# Side-chain replacements in a nanobody against an Ancylostoma ceylanicum saposin B-type protein

The binder covered a largely helical surface of a saposin B-type domain-containing protein from the hookworm Ancylostoma ceylanicum, where nonpolar side chains lay among charged ones. All structures and binding outcomes here were computed, not measured.

Target sequence: MKIFLLLLIAAFGYVQPTKWSECEVCAFVMTSLRRVFGDDDLRDSCPDCLAPEALDRMVCDTLAEDTSDKDAIEFCYYLLRQVRSRDLIEEIMKLHPWYDRRTDRFCASEFELEDCRR

Starting nanobody sequence: QVQLVESGGGSAQPGGSLRLSCAVSGSSFFVFAMGWFRQAPGKQRELVARINLNSGRTNYADSVKGRFTISRDNGWNTVYLQSNSLKPEDSAVYYCNVRAYDFPRLSRADYWGQGTQVTVSS

Residues are numbered sequentially along each chain, not by an antibody scheme. Each trial made one replacement in the current lead, the best binder up to that point, which was initially the starting nanobody.

Trial 1. Tryptophan was put in place of Phe30, a CDR1 residue resting against target Arg35, Val36 and Leu42. Benchmarked against the current lead, the variant ranked about equally for predicted binding and was not kept. Trp30 also reached target Ser32, Asp39 and Met58, but binder Tyr101 and Leu106 lost hydrogen bonds to target Arg57, possibly cancelling any gain.

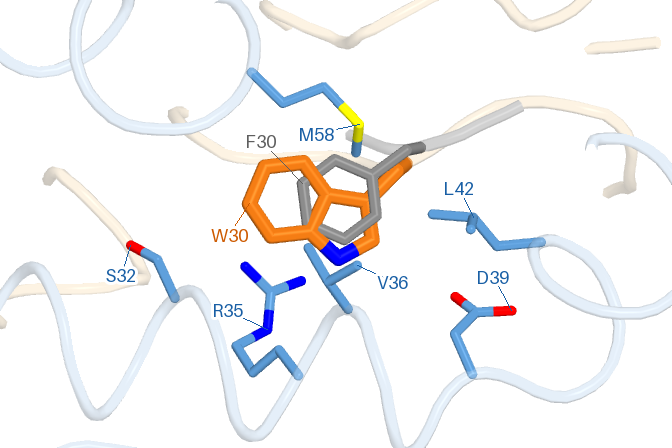
Tryptophan (orange) in place of Phe30 (gray), with target residues including Arg35, Val36 and Leu42 in blue. Dashes in these pictures mark polar contacts in a single prediction; the description keeps to bonds found in a majority of the models.

Trial 2. Tyrosine was put in place of Phe32 in CDR1, which lay against target Thr62 and Glu65. With tyrosine, the modelled binder appeared to bind about as tightly, and the lead stood. Tyr32 added a hydrogen bond to Glu65, which may only have repaid the cost of taking both groups out of water.

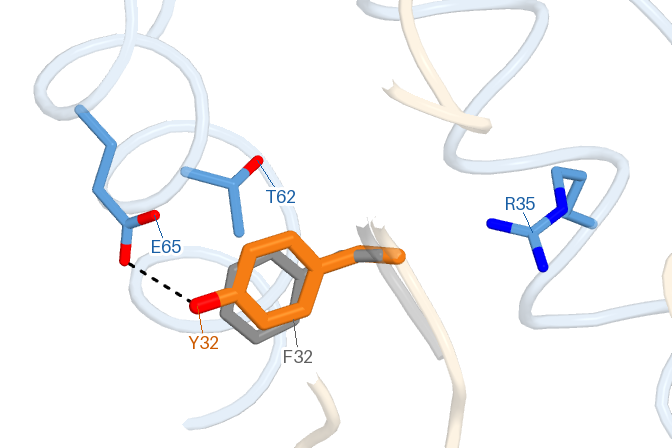
Tyrosine in place of Phe32, with target Arg35, Thr62 and Glu65.

Trial 3. Phenylalanine was put in place of Thr58, a CDR2 residue with no lasting contact with the target. The binder's predicted hold was essentially unchanged, and threonine stayed. The ring found no partner either, which probably explained the indifference.

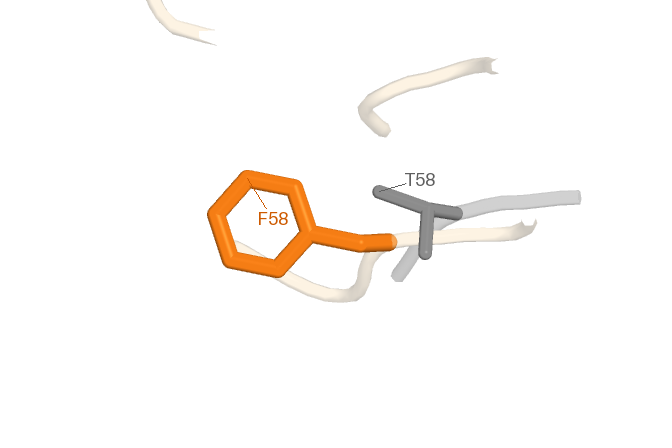
Phenylalanine in place of Thr58, with no target residue near enough to draw.

Trial 4. Glutamate was put in place of Asn54 in CDR2, which touched target Phe28 and hydrogen-bonded to Ser32 and Arg35. Carrying glutamate, the binder was severely impaired in predicted binding, and the replacement was dropped. Glu54 formed a salt bridge with Arg35 and hydrogen bonds to Thr31 and Ser32, while contacts in CDR1 and CDR3 were lost. Partly burying a charge beside Phe28 may have cost more than these bonds returned.

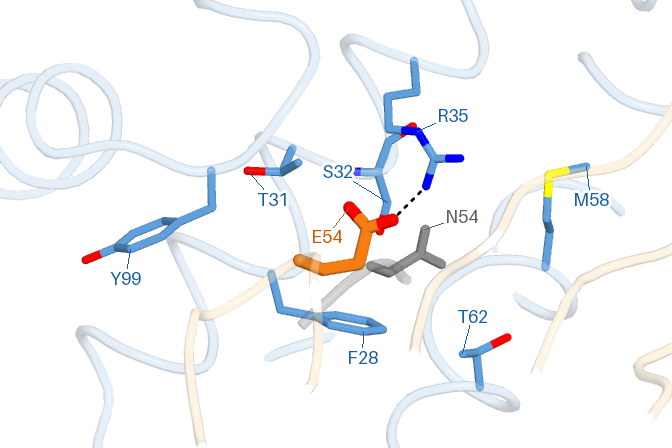
Glutamate in place of Asn54, with target Phe28, Thr31, Ser32 and Arg35.

Trial 5. Isoleucine was put in place of Ser55 in CDR2, which touched target Trp20 and Phe28. The variant ranked higher for predicted binding and became the current lead. Ile55 kept those partners and added target Glu24, Ala27 and Tyr99. This aromatic patch probably preferred a hydrocarbon side chain to a hydroxyl.

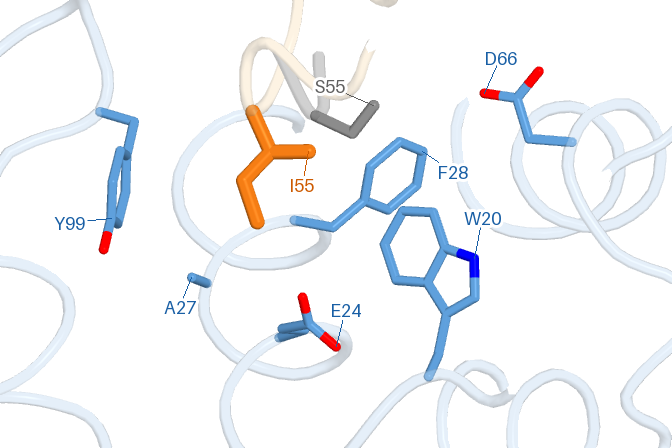
Isoleucine in place of Ser55, with target Trp20, Glu24, Ala27, Phe28 and Tyr99.

Trial 6. Tryptophan was put in place of Phe103 in CDR3, which sat against target Leu42, Cys46 and Cys49. With tryptophan, the binder was predicted to bind less tightly, so phenylalanine stayed. Trp103 extended to target Asp41 and Ser45, but binder Ser28 and Tyr101 lost their hydrogen bonds to the target. The larger ring may have nudged these neighbours out of position.

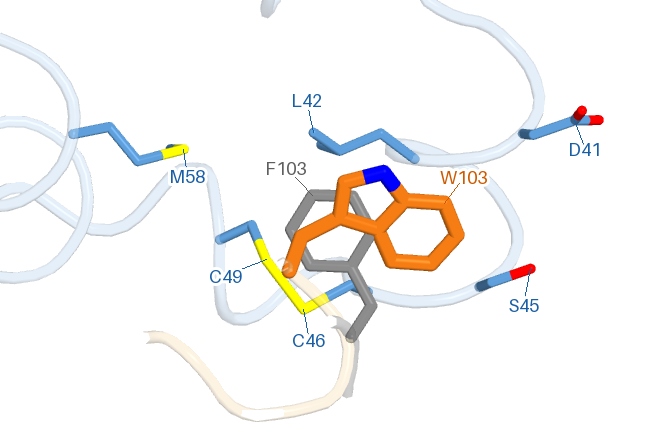
Tryptophan in place of Phe103, with target Asp41, Leu42, Ser45, Cys46 and Cys49.

Trial 7. Tyrosine was put in place of Leu106 in CDR3, which nestled among target Cys49, Ala54, Arg57 and Met58, with a backbone hydrogen bond to that arginine. The computed hold on the target was much weaker, and the variant was discarded. Tyr106 touched only Cys46 and Cys49, and binder Tyr101 lost its hydrogen bonds. The long, flat ring apparently did not fit the space leucine had filled.

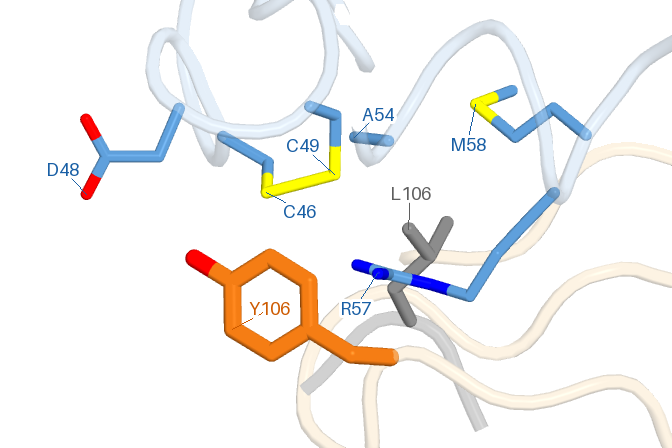
Tyrosine in place of Leu106, with target Cys46, Cys49, Ala54, Arg57 and Met58.

Trial 8. Lysine was put in place of Arg50 in CDR2, which formed salt bridges with target Glu65 and Asp66. Carrying lysine, the binder was about unchanged in predicted binding, and arginine was retained. Lys50 paired only with Asp66. The link to Glu65 seemed dispensable, perhaps because binder Arg99 and Arg108 also served that residue.

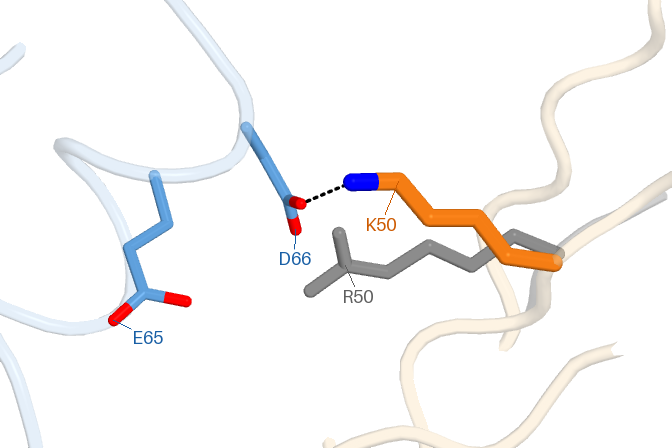
Lysine in place of Arg50, with target Glu65 and Asp66.

Trial 9. Tyrosine was again put in place of Phe32, beside target Thr62 and Glu65, now with Ile55 present. Benchmarked against the current lead, the variant ranked about level for predicted binding and was not adopted. The hydrogen bond to Glu65 reappeared, again without evident benefit.

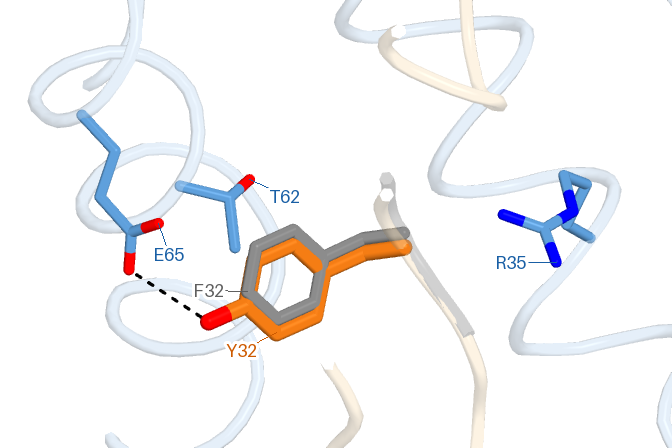
Tyrosine in place of Phe32, with target Arg35, Thr62 and Glu65.

Trial 10. Serine was put in place of Phe30, which in this lead contacted target Arg35 and Val36. With serine, the modelled binder appeared to bind far less tightly, and the lead was unaltered. Ser30 merely grazed Arg35, and contacts shifted in CDR2 and CDR3. Since tryptophan had been tolerated, the position probably needed a large nonpolar surface.

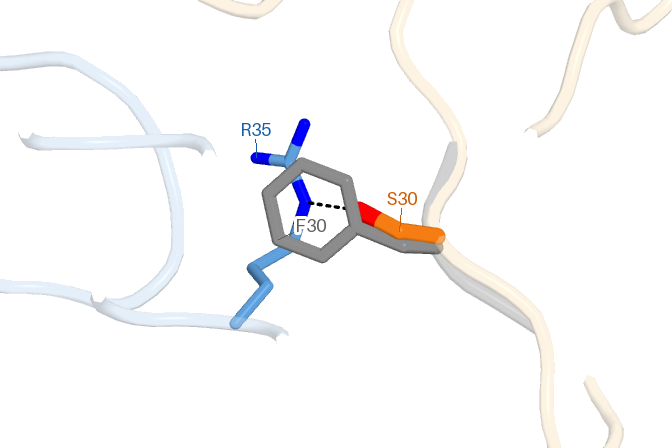
Serine in place of Phe30, with the old binder laid onto the new pose and target Arg35 drawn.

Trial 11. Tryptophan was put in place of Tyr101 in CDR3, which touched target Met58 and hydrogen-bonded to Thr62 and the backbone of target Arg57. The predicted hold was stronger, and this variant became the current lead. Trp101 kept the Thr62 bond and lay against both Arg57 and Met58, while binder Trp76 gained contact with target Trp98. The broader ring's coverage probably outweighed the lost backbone bond.

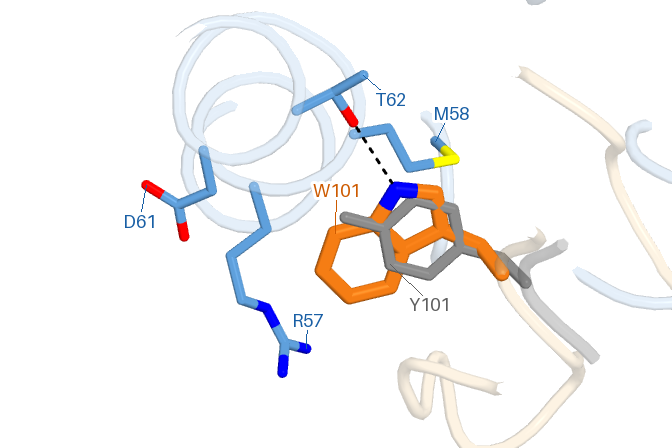
Tryptophan in place of Tyr101, with target Arg57, Met58, Asp61 and Thr62.

Trial 12. Tryptophan was again put in place of Phe103, which now contacted target Asp41, Leu42, Ser45 and Cys46. Relative to the current lead, the binder was impaired in predicted binding, and the replacement was dropped. Trp103 added Cys49, but binder Ser28 again lost its backbone hydrogen bond to Asp41, and Pro104 and Leu106 lost contacts. The repeat suggested that the ring was too large.

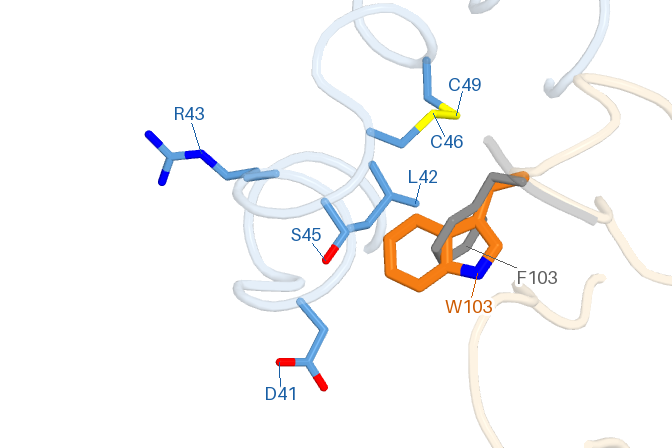
Tryptophan in place of Phe103, with target Asp41, Leu42, Ser45, Cys46 and Cys49.

Trial 13. Asparagine was put in place of Phe103, at the same patch around target Leu42 and Cys46. The variant ranked lower for predicted binding and was set aside. Asn103 still touched both and hydrogen-bonded to target Ser45, but a small amide presumably covered this nonpolar surface poorly. Phenylalanine seemed to balance coverage and fit.

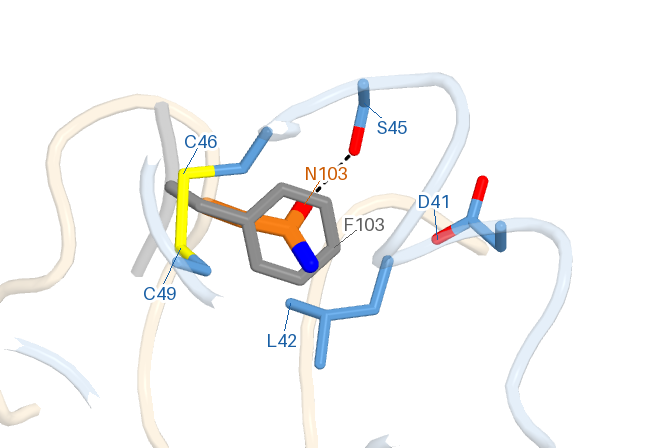
Asparagine in place of Phe103, with target Leu42, Ser45 and Cys46.

Trial 14. Valine was put in place of Asn54, the neighbour of target Phe28 and hydrogen-bond partner of Ser32 and Arg35. With valine, the binder was predicted to bind about as tightly, and the lead stood. Val54 touched Phe28 and Thr31 and bonded to Arg35 through its backbone. The amide's hydrogen bonds were apparently replaceable by nonpolar contact.

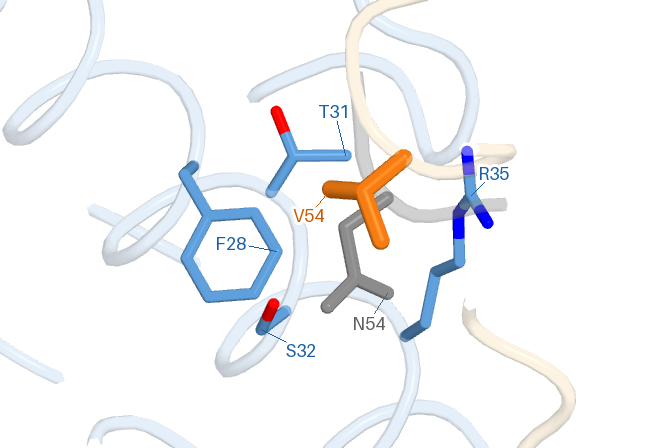
Valine in place of Asn54, with target Phe28, Thr31, Ser32 and Arg35.

Trial 15. Alanine was put in place of Ile55, which lay among target Trp20, Ala27, Phe28 and Tyr99. The computed hold was about the same, and isoleucine stayed. Ala55 reached only Trp20 and Phe28, as serine had. Isoleucine's earlier gain may therefore have owed more to removing the hydroxyl than to adding bulk.

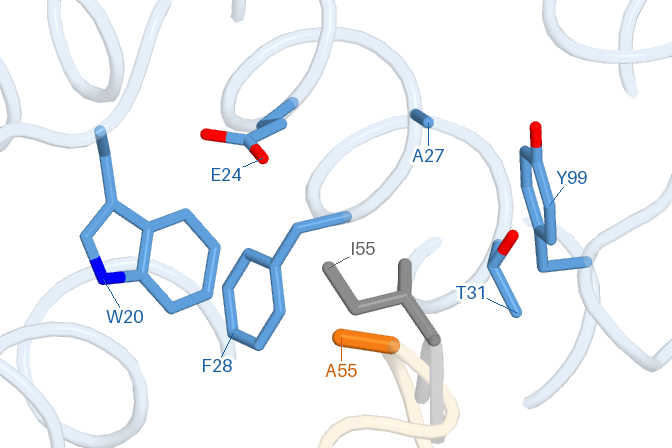
Alanine in place of Ile55, with target Trp20, Ala27, Phe28 and Tyr99.

Trial 16. Glutamine was put in place of Asn54, still beside target Phe28, Ser32 and Arg35. Carrying glutamine, the binder was improved in predicted binding and became the current lead. Gln54 touched Phe28 and Ser32 without asparagine's hydrogen bonds, and binder Phe103 gained target Met58. These contacts did not clearly explain the gain, although the contrast with similarly sized glutamate suggested a preference for a neutral side chain.

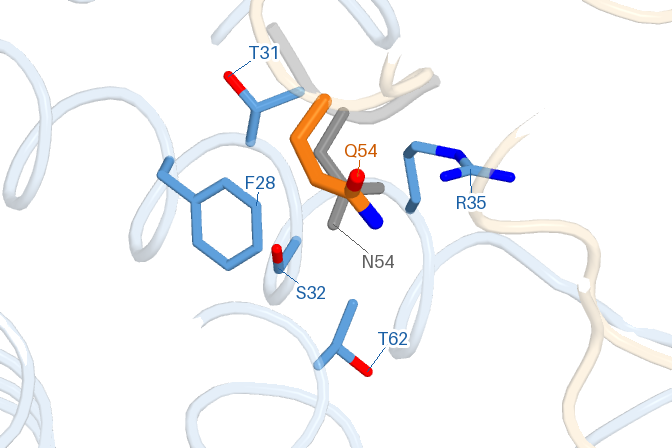
Glutamine in place of Asn54, with target Phe28, Thr31, Ser32 and Arg35.

Trial 17. Valine was put in place of Pro104 in CDR3, which only brushed target Ser45 and Cys46. Benchmarked against the current lead, the variant ranked far lower for predicted binding and was discarded. Val104 made no persistent contact, and binder Phe32, Asn74 and Trp101 each lost a partner. Proline restricts the backbone, so its role was probably to shape the loop bearing Trp101, Phe103 and Leu106.

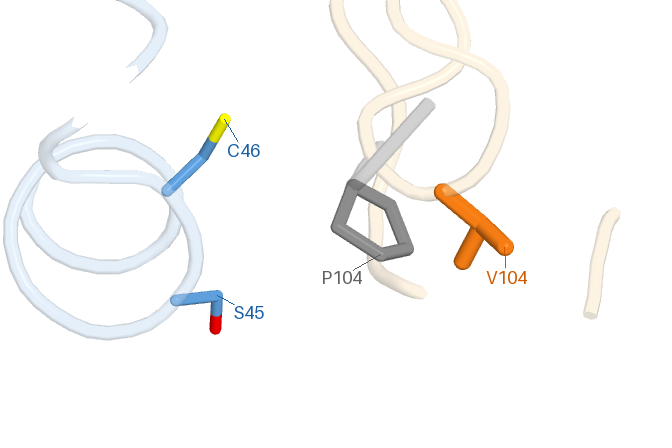
Valine in place of Pro104, with target Ser45 and Cys46.

Trial 18. Threonine was put in place of Ile55, which contacted target Trp20, Glu24, Ala27, Phe28 and Tyr99. With threonine, the modelled binder appeared to bind much less tightly, and the replacement was dropped. Thr55 retained only Phe28. Because the smaller alanine had been tolerated, the likelier cause was a hydroxyl returning to the aromatic patch.

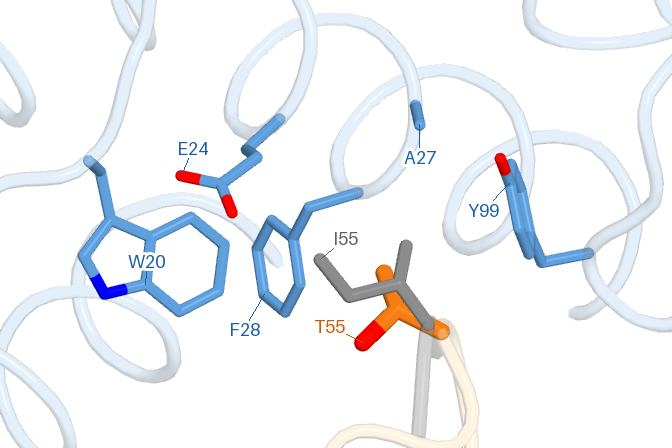
Threonine in place of Ile55, with target Trp20, Glu24, Ala27, Phe28 and Tyr99.

Trial 19. Leucine was put in place of Ile55, at the same patch around target Trp20 and Phe28. The predicted hold was essentially unchanged, and isoleucine was retained. Leu55 kept all of isoleucine's partners except Glu24, consistent with nonpolar character mattering more than exact shape.

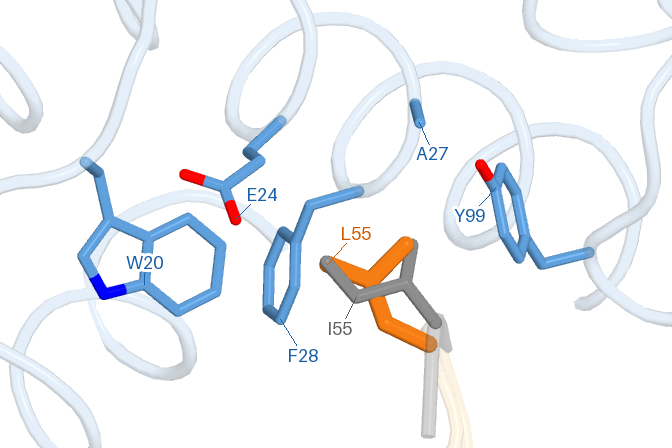
Leucine in place of Ile55, with target Trp20, Ala27, Phe28 and Tyr99.

The best design overall carried glutamine in place of Asn54, isoleucine in place of Ser55 and tryptophan in place of Tyr101. It ranked far above the starting nanobody for predicted binding, and its interface was modelled with confidence.

Final nanobody sequence: QVQLVESGGGSAQPGGSLRLSCAVSGSSFFVFAMGWFRQAPGKQRELVARINLQIGRTNYADSVKGRFTISRDNGWNTVYLQSNSLKPEDSAVYYCNVRAWDFPRLSRADYWGQGTQVTVSS

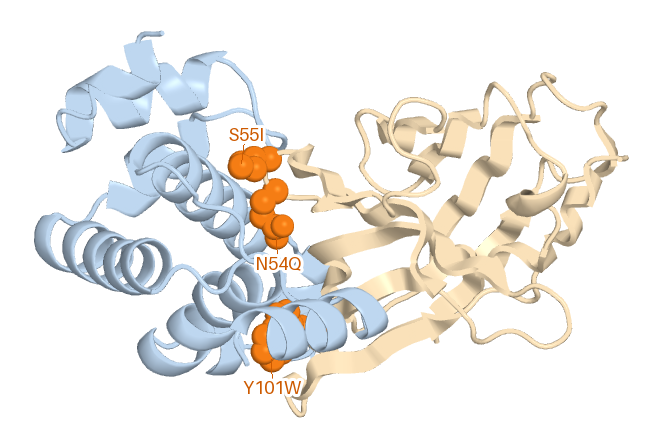
The whole final complex, with the target in pale blue, the binder in pale orange and the side chains that differ from the start as orange spheres.

The predictions favored well-fitted nonpolar contact in all three binding loops. In CDR1, position 30 needed a large ring against target Arg35, Val36 and Leu42. In CDR2, position 54 did best with neutral glutamine beside target Phe28 and Ser32, and position 55 with a hydrocarbon side chain against Trp20 and Phe28. In CDR3, the models favored tryptophan at 101 over target Arg57 and Met58, phenylalanine at 103 against Leu42 and Cys46, proline at 104, and leucine at 106 among Cys49, Ala54 and Met58. Salt bridges from binder Arg57 to target Glu24, and from Arg99 and Arg108 to target Glu65, were also present, but these arginines were never varied.

The predictions disfavored serine at 30, a negative charge at 54, a hydroxyl at 55, tryptophan or asparagine at 103, valine at 104 and tyrosine at 106. An extra hydrogen bond or salt bridge did not by itself signal better predicted binding, and added bulk tended to fail when neighbouring residues lost their grip.